The binder covered a surface of the RimI-like ribosomal protein S18 acetylase from Hyphomicrobiales where helices, strands and loops met, forming a largely hydrophobic patch bordered by acidic side chains.

Target sequence: MIDVRMATPDEDEVLVRHYLKIWDSYGTPPEHYRPDAAARILSFIRSGREERCLTSFLAIVDGEIAGSASCQLHQSPFPEVIREEQRLHGYIWSVYVADAFRRRGIASALTNKAADYLKSIGCTTAVIHASDAGEPVYRAARFELAKEMRLQFPAE

Starting minibinder, 66 residues: SELERLIREYRRYERRIRRLGRGSLSARSDGTLSPLYDPRGFESEEEAFAFNALVVKIRRLARAQR

Folding the sequences together gives this model.
């Protein structure tokens, strides 16, 4: 049985660890991390709670933390000219499931809970950047692909 | 006004949270209202969600009056 609940402030260390594990899973070389990466994540979470209604969820299976996800009101880099009743985006990020708990619907449960929260606070849209592995989960949760285009500059 | 009514509702929650000593709120000197980030101050998760929805609605109405 999967139990998905709001994280408490006592559990911030778990959220920090899970986010770093996501970057590890991308093959991030250890020397690419900032020396204060953990403190930066914690600061982002704390300010996000105050400023963007940031809320995090833990998935509990047999008394163990199996994964987490975080979400918040999205802050655009451009002027907001549409009334919030018609356009208020929420962003889901840091969807993590521990390897031992994969393929049990946990990512889907976390994503659905985060989306429910964003809807409950008035968001008109939930946004997520999907990895290739996550895309089928989010499609099953009725997310539709949107376009982001990237130009990668060559390494020198 | 609707804004005043919603602020009164927020104040009822705020007083309860402070009395219980959990479900921390940040006081803001600029008059903005803080969302909940510790659910233990509420009777249910649904109530915690509703409180944060109230914060978003109040902030929206306050901005529209500028």
């Amino acid at each position: 049985m999967i139990d998905v609940r709001m994280a408490t402030p006592d559990e911030d260390e778990v959220l920090v660890r899970h986010y770093l594990k996501i970057w590890d899973s991308y093959g991030t070389p250890p020397e690419h991390y900032r020396p204060d990466a953990a403190a930066r994540i914690l600061s982002f979470i704390r300010s996000g709670r105050e400023e963007r209604c940031l809320t995090s969820f833990l998935a509990i299976v047999d008394g163990e933390i199996a994964g987490s996800a975080s979400c918040q009101l999205h802050q655009s880099p451009f002027p907001e000219v549409i009334r919030e009743e018609q356009r208020l985006h929420g962003y889901i990020w840091s969807v993590y499931v521990a390897d031992a708990f994969r393929r049990r619907g946990i990512a889907s449960a976390l994503t659905n809970k985060a989306a429910d929260y964003l809807k409950s606070i008035g968001c008109t849209t939930a946004v997520i950047h999907a990895s290739d592995a996550g895309e089928p989960v989010y499609r099953a949760a009725r997310f539709e692909l949107a376009k982001e285009m990237r130009l990668q500059f060559p390494a020198e | 006004s609707e804004l005043e009514r919603l602020i009164r509702e927020y104040r009822r929650y705020e007083r309860r949270i402070r009395r219980l000593g959990r479900g921390s709120l940040s006081a803001r000197s600029d008059g903005t209202l803080s969302p909940l980030y510790d659910p233990r101050g509420f009777e249910s998760e649904e109530e915690a969600f509703a409180f944060n929805a109230l914060v978003v609605k109040i902030r929206r109405l306050a901005r529209a009056q500028r």

The binder's second helix lay across target M6, F57, Y117 and I121. Its two strands met target E50, and the following loop reached target T8, P9 and D10. All structures and outcomes here came from prediction, and no affinity was measured. Each step made replacements in the working design, the best binder up to that point.

The first step, V56R in the second helix, ranked lower. The valine had only grazed target C53, L73, L88 and I121, and with arginine the binder could not be placed reliably. A long, charged side chain probably suited those nonpolar surroundings poorly.

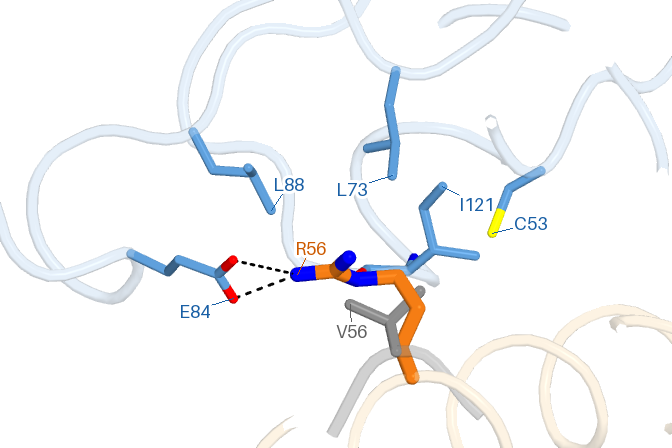
V56R near target C53, L73, L88 and I121, with the old side chain gray, the new one orange and target residues blue. Each close-up shows one of several predicted models, with close polar atoms joined by dashes; the text goes by what most predictions agree on, which may be fewer bonds.

R40H, in the binder's loop, was computed to be unfavorable. The arginine had rested against target T8 and formed a salt bridge with D10. The variant had no dependable pose, perhaps because histidine, shorter and mostly neutral, could not sustain that pairing.

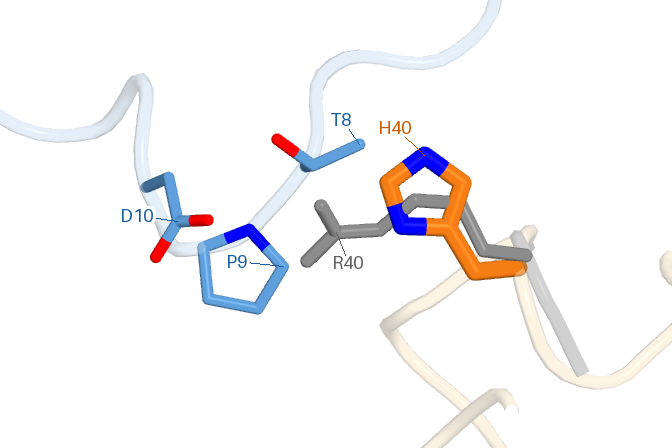
R40H beside target T8, P9 and D10.

With D38W and V56A together, predicted affinity decreased sharply. Binder D38 had leaned on target P9, so this step added bulk in the loop while trimming the helix near target I121. No clear binding mode emerged, and either change could have been responsible.

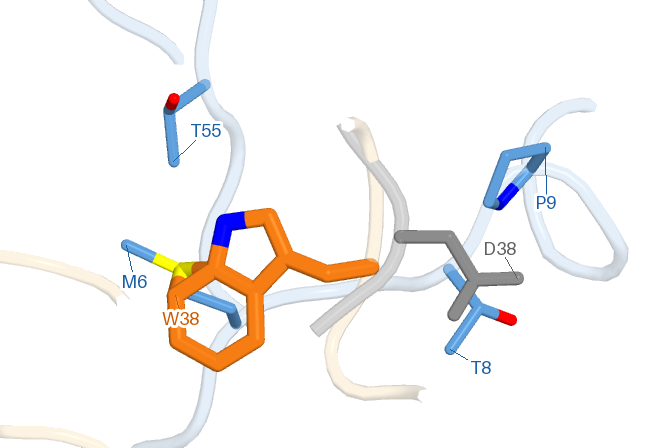
D38W with target M6, T8, P9 and T55.

R28P, in the first strand, left the ranking about level and was not kept. The arginine had lain against target E50, making a salt bridge and a hydrogen bond to its backbone, whereas proline made no lasting contact. Those interactions were apparently dispensable, however convincing they looked.

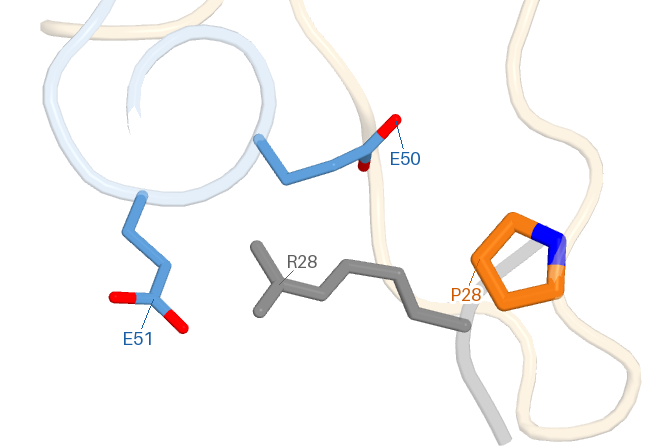
R28P beside target E50 and E51.

Pairing A53M with R63H in the second helix ranked far lower. The alanine had sat against target I121, and the arginine had paired with target E84. Crowding by methionine and loss of positive charge were both plausible causes, but the modelled complex was too uncertain to distinguish them.

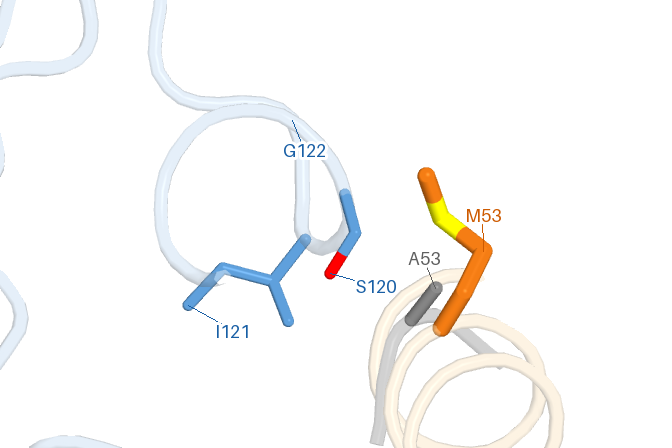
A53M near target S120, I121 and G122.

R28N with V56I was computed to be strongly unfavorable. One replacement removed a charged partner of target E50, the other enlarged the side chain facing target L73, L88 and I121, and the binder found no settled position. Since proline had been tolerated at 28, suspicion fell on the isoleucine, although it was not tested alone.

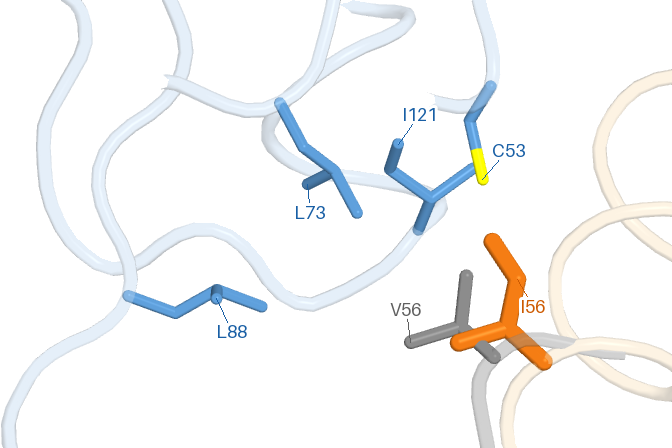
V56I among target C53, L73, L88 and I121.

Predicted affinity hardly moved with F49I, and the working design kept phenylalanine. Its ring had reached from the second helix to target M6, F57, Y117 and S120. Isoleucine retained only Y117, and binder S26 also lost its hydrogen bond to target E50. A smaller hydrophobic side chain seemed sufficient here.

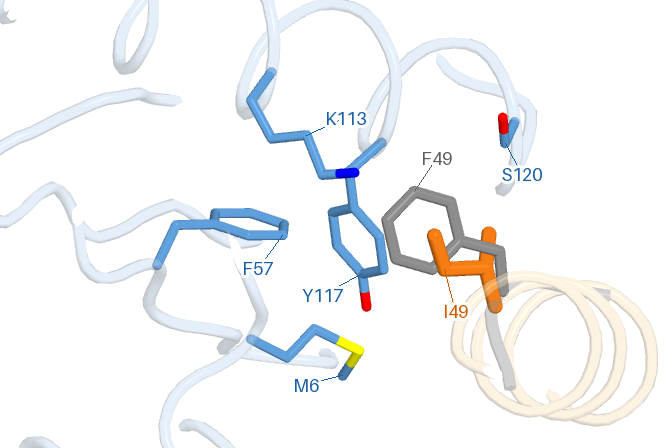
F49I with target M6, F57, Y117 and S120.

P35V and N52Y together ranked higher and entered the working design. In the second strand, proline had rested on target E50 and C53. Valine stayed against E50 and added a hydrogen bond to it through the binder's backbone, plausibly using the amide hydrogen that proline lacks. In the helix, tyrosine traded asparagine's hydrogen bond to target Y117 for one to the backbone of target R49, and lay against C53 and Y117. The pair prevailed despite lost contacts from binder S26, E45 and A53 to target E50, M6 and I121, respectively, but this step could not divide the credit.

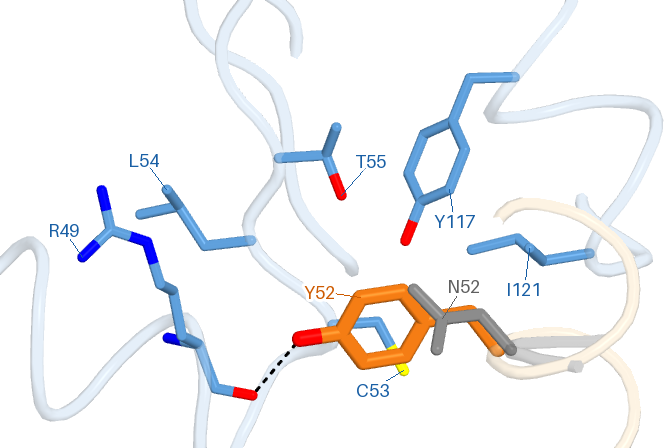
N52Y near target R49, C53 and Y117.

The combination of Y37W, P39S and F49T greatly decreased predicted affinity. Binder Y37 had contacted target R49, P39 had met target M6 and T8, and F49 had covered the hydrophobic patch. Two small polar replacements may have left target M6 poorly covered, though there was no trustworthy pose and the larger tryptophan could also have interfered.

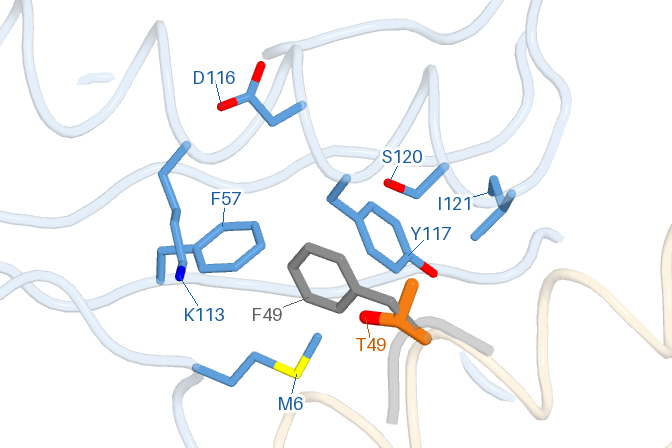
F49T with target M6, F57, Y117 and S120.

Next came V35R, L36K and R40H, which ranked far lower. Binder V35 had bonded to target E50, L36 had brushed it, and R40 had paired with target D10. The binder's placement became uncertain, so adding positive charge near E50 was evidently not enough to offset a histidine already unfavorable alone, and may have done harm itself.

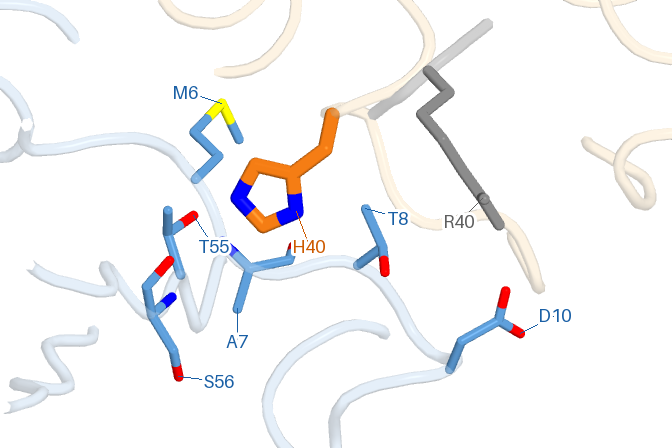
R40H laid onto the earlier design's pose, near target M6, T8 and D10.

V35Y, R40E and S44N were jointly computed to be very unfavorable. Binder S44 had no regular partner, but the other replacements introduced a large ring beside target E50 and a negative charge where arginine had met target D10. Repulsion or crowding could have explained the absence of a convincing complex.

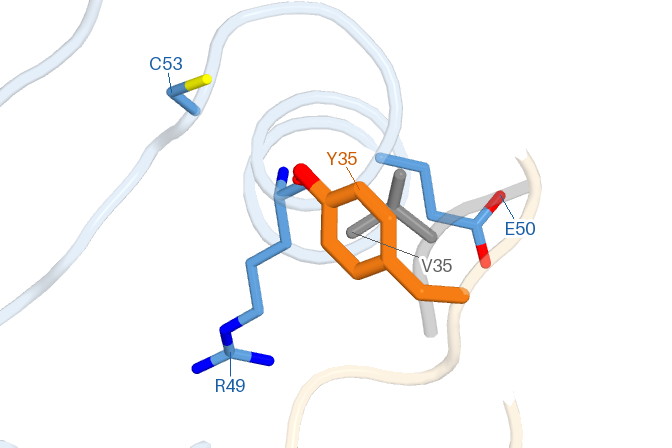
V35Y beside target R49, E50 and C53.

Y52E increased predicted affinity and was carried forward. Glutamate stayed against target Y117 but gave up tyrosine's contact with C53 and its hydrogen bond to the R49 backbone, while binder P39 slipped away from target T8. These losses did not explain the gain, although the result suggested that position 52 had no need for an aromatic ring.

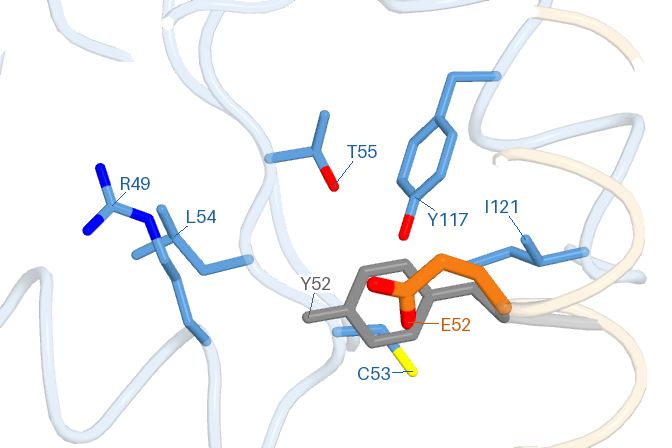
Y52E near target R49, C53 and Y117.

A27F with R40S ranked much lower. Binder A27, in the first strand, had made no consistent contact, while serine lacked the reach and charge that R40 had offered target T8 and D10. The poorly defined complex fitted a need for that arginine, though an effect of the phenylalanine could not be excluded.

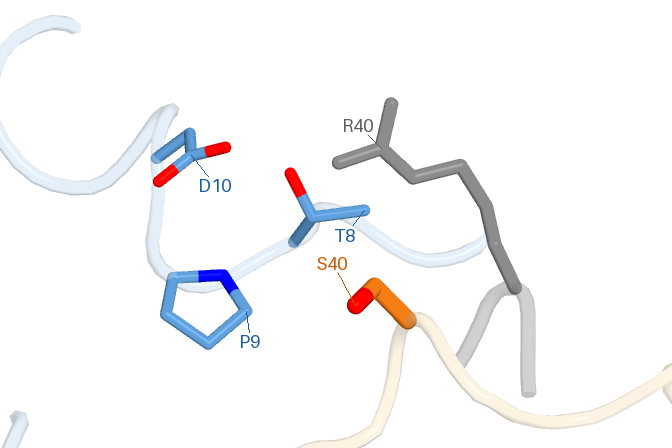
R40S beside target T8, P9 and D10.

A64R, near the end of the second helix, was computed to be roughly neutral and was not adopted. Where alanine had no steady partner, arginine formed a salt bridge with target E85, but binder R60 stopped packing against that same glutamate. One contact may simply have offset the other.

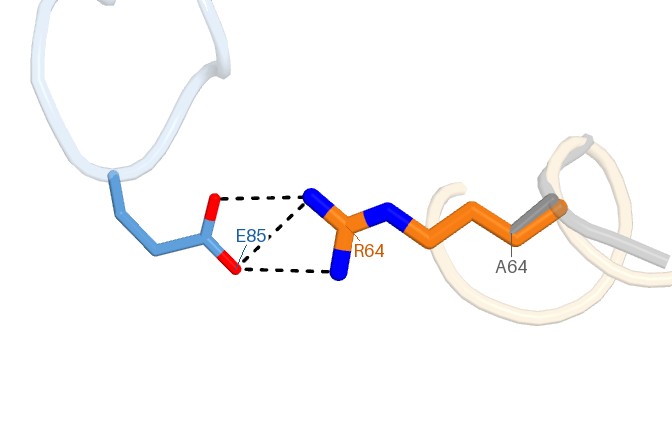
A64R with target E85.

Predicted affinity decreased steeply with R60N alone. This arginine in the second helix had formed salt bridges with both target E84 and E85, and with asparagine the binder could no longer be positioned with confidence. The acidic loop appeared to need a long, positive side chain at this spot.

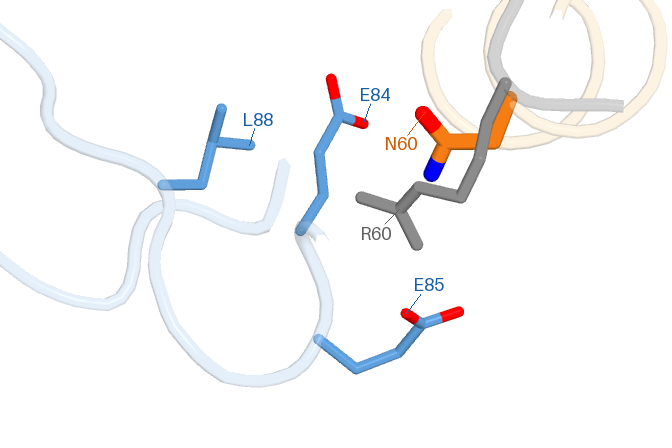
R60N near target E84, E85 and L88.

Combining V35A with V56R was computed to be highly unfavorable. The valines had supplied a backbone hydrogen bond to target E50 and a nonpolar contact with target I121, respectively, and no reliable pose remained. Arginine at 56 had already ranked lower alone, leaving the alanine's share unclear.

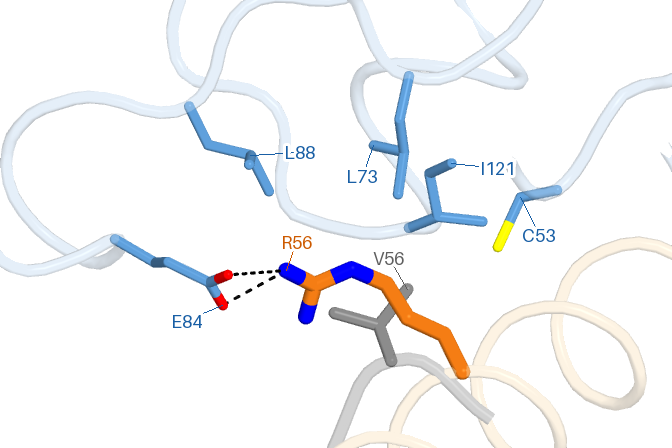
V56R among target C53, L73, L88 and I121.

V35A by itself ranked far lower. Alanine only skimmed target R49 and E50, and the backbone hydrogen bond disappeared. Binder R40 also lost its salt bridge to target D10, although P39 regained target T8. Because alanine has the same backbone amide as valine, the side chain must have mattered in the model. Valine's branching favors an extended strand, and may have held both the strand and the following loop in position.

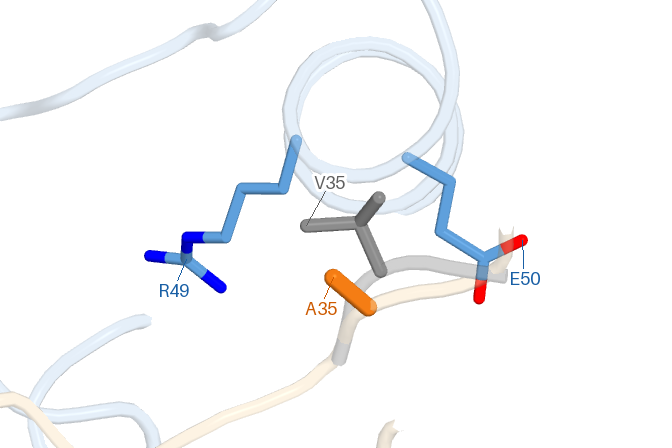
V35A beside target R49 and E50.

I7L, L36Q and L61V were together computed to be favorable, and all three were kept. Binder positions 7 and 61, in the first and second helices, had no persistent target contact before or after, and glutamine at 36 brushed target E50 as leucine had. The contacts offered no explanation, though a change within the binder's own fold was possible.

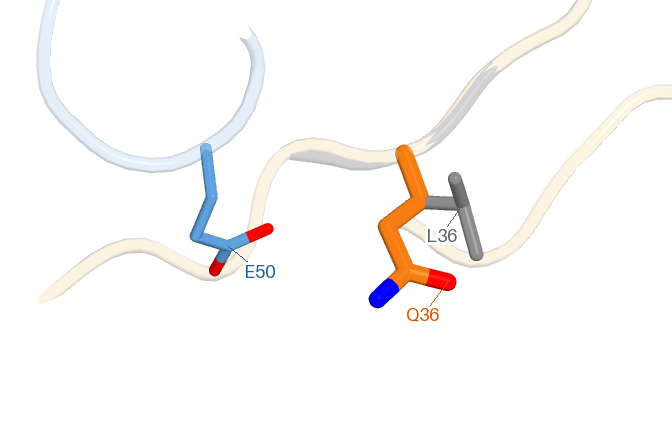
L36Q with target E50.

With E52N, predicted affinity increased, and the starting asparagine returned to the working design. Glutamate had by then been resting against target C53 and Y117. Asparagine kept the Y117 contact and added a hydrogen bond to it, while binder V55 settled against target C53. A compact, neutral amide probably suited this partly nonpolar site better than a charge.

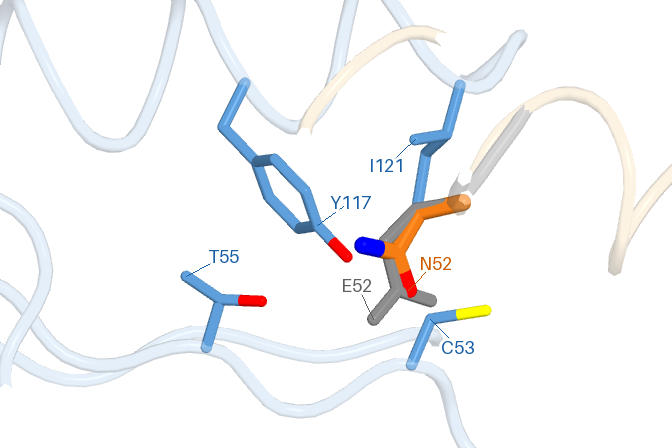
E52N near target C53, T55, Y117 and I121.

That design was the best overall. It differed from the start by I7L, P35V, L36Q and L61V, ranked far higher, and had a confidently predicted interface.

Final sequence: SELERLLREYRRYERRIRRLGRGSLSARSDGTLSVQYDPRGFESEEEAFAFNALVVKIRRVARAQR

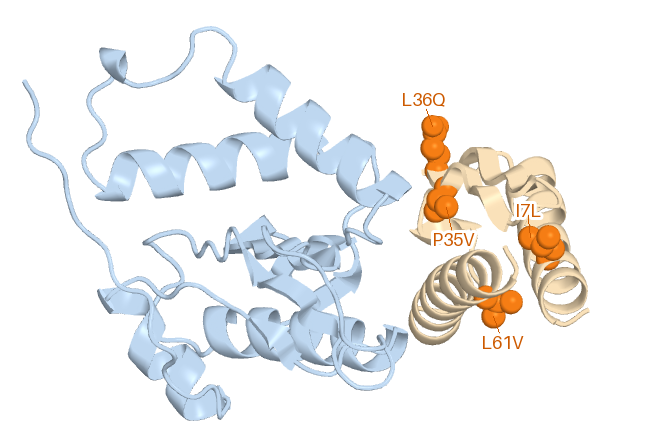
The final complex, with the target pale blue, the binder pale orange and side chains that differ from the start as orange spheres.

The predictions favored a binder that held the target's acidic border through V35, with its backbone bonded to target E50, and through two arginines, R40 facing target D10 and R60 facing target E84 and E85. Single replacements at each of these positions ranked lower. Other salt bridges seemed to count for less, since removing one at binder 28 or adding one at 64 changed little.

Over the hydrophobic patch, the predictions favored a compact valine at binder 56 against target I121 and asparagine at 52 bonded to target Y117, and they accepted phenylalanine or isoleucine at 49. They argued against alanine at 35, arginine at 56, and giving up the arginine at 40 or 60. Bulkier residues at 35, 38, 53 or 56 and small polar ones at 39 or 49 also warranted caution, though apart from V56R these were seen only in combination with other replacements.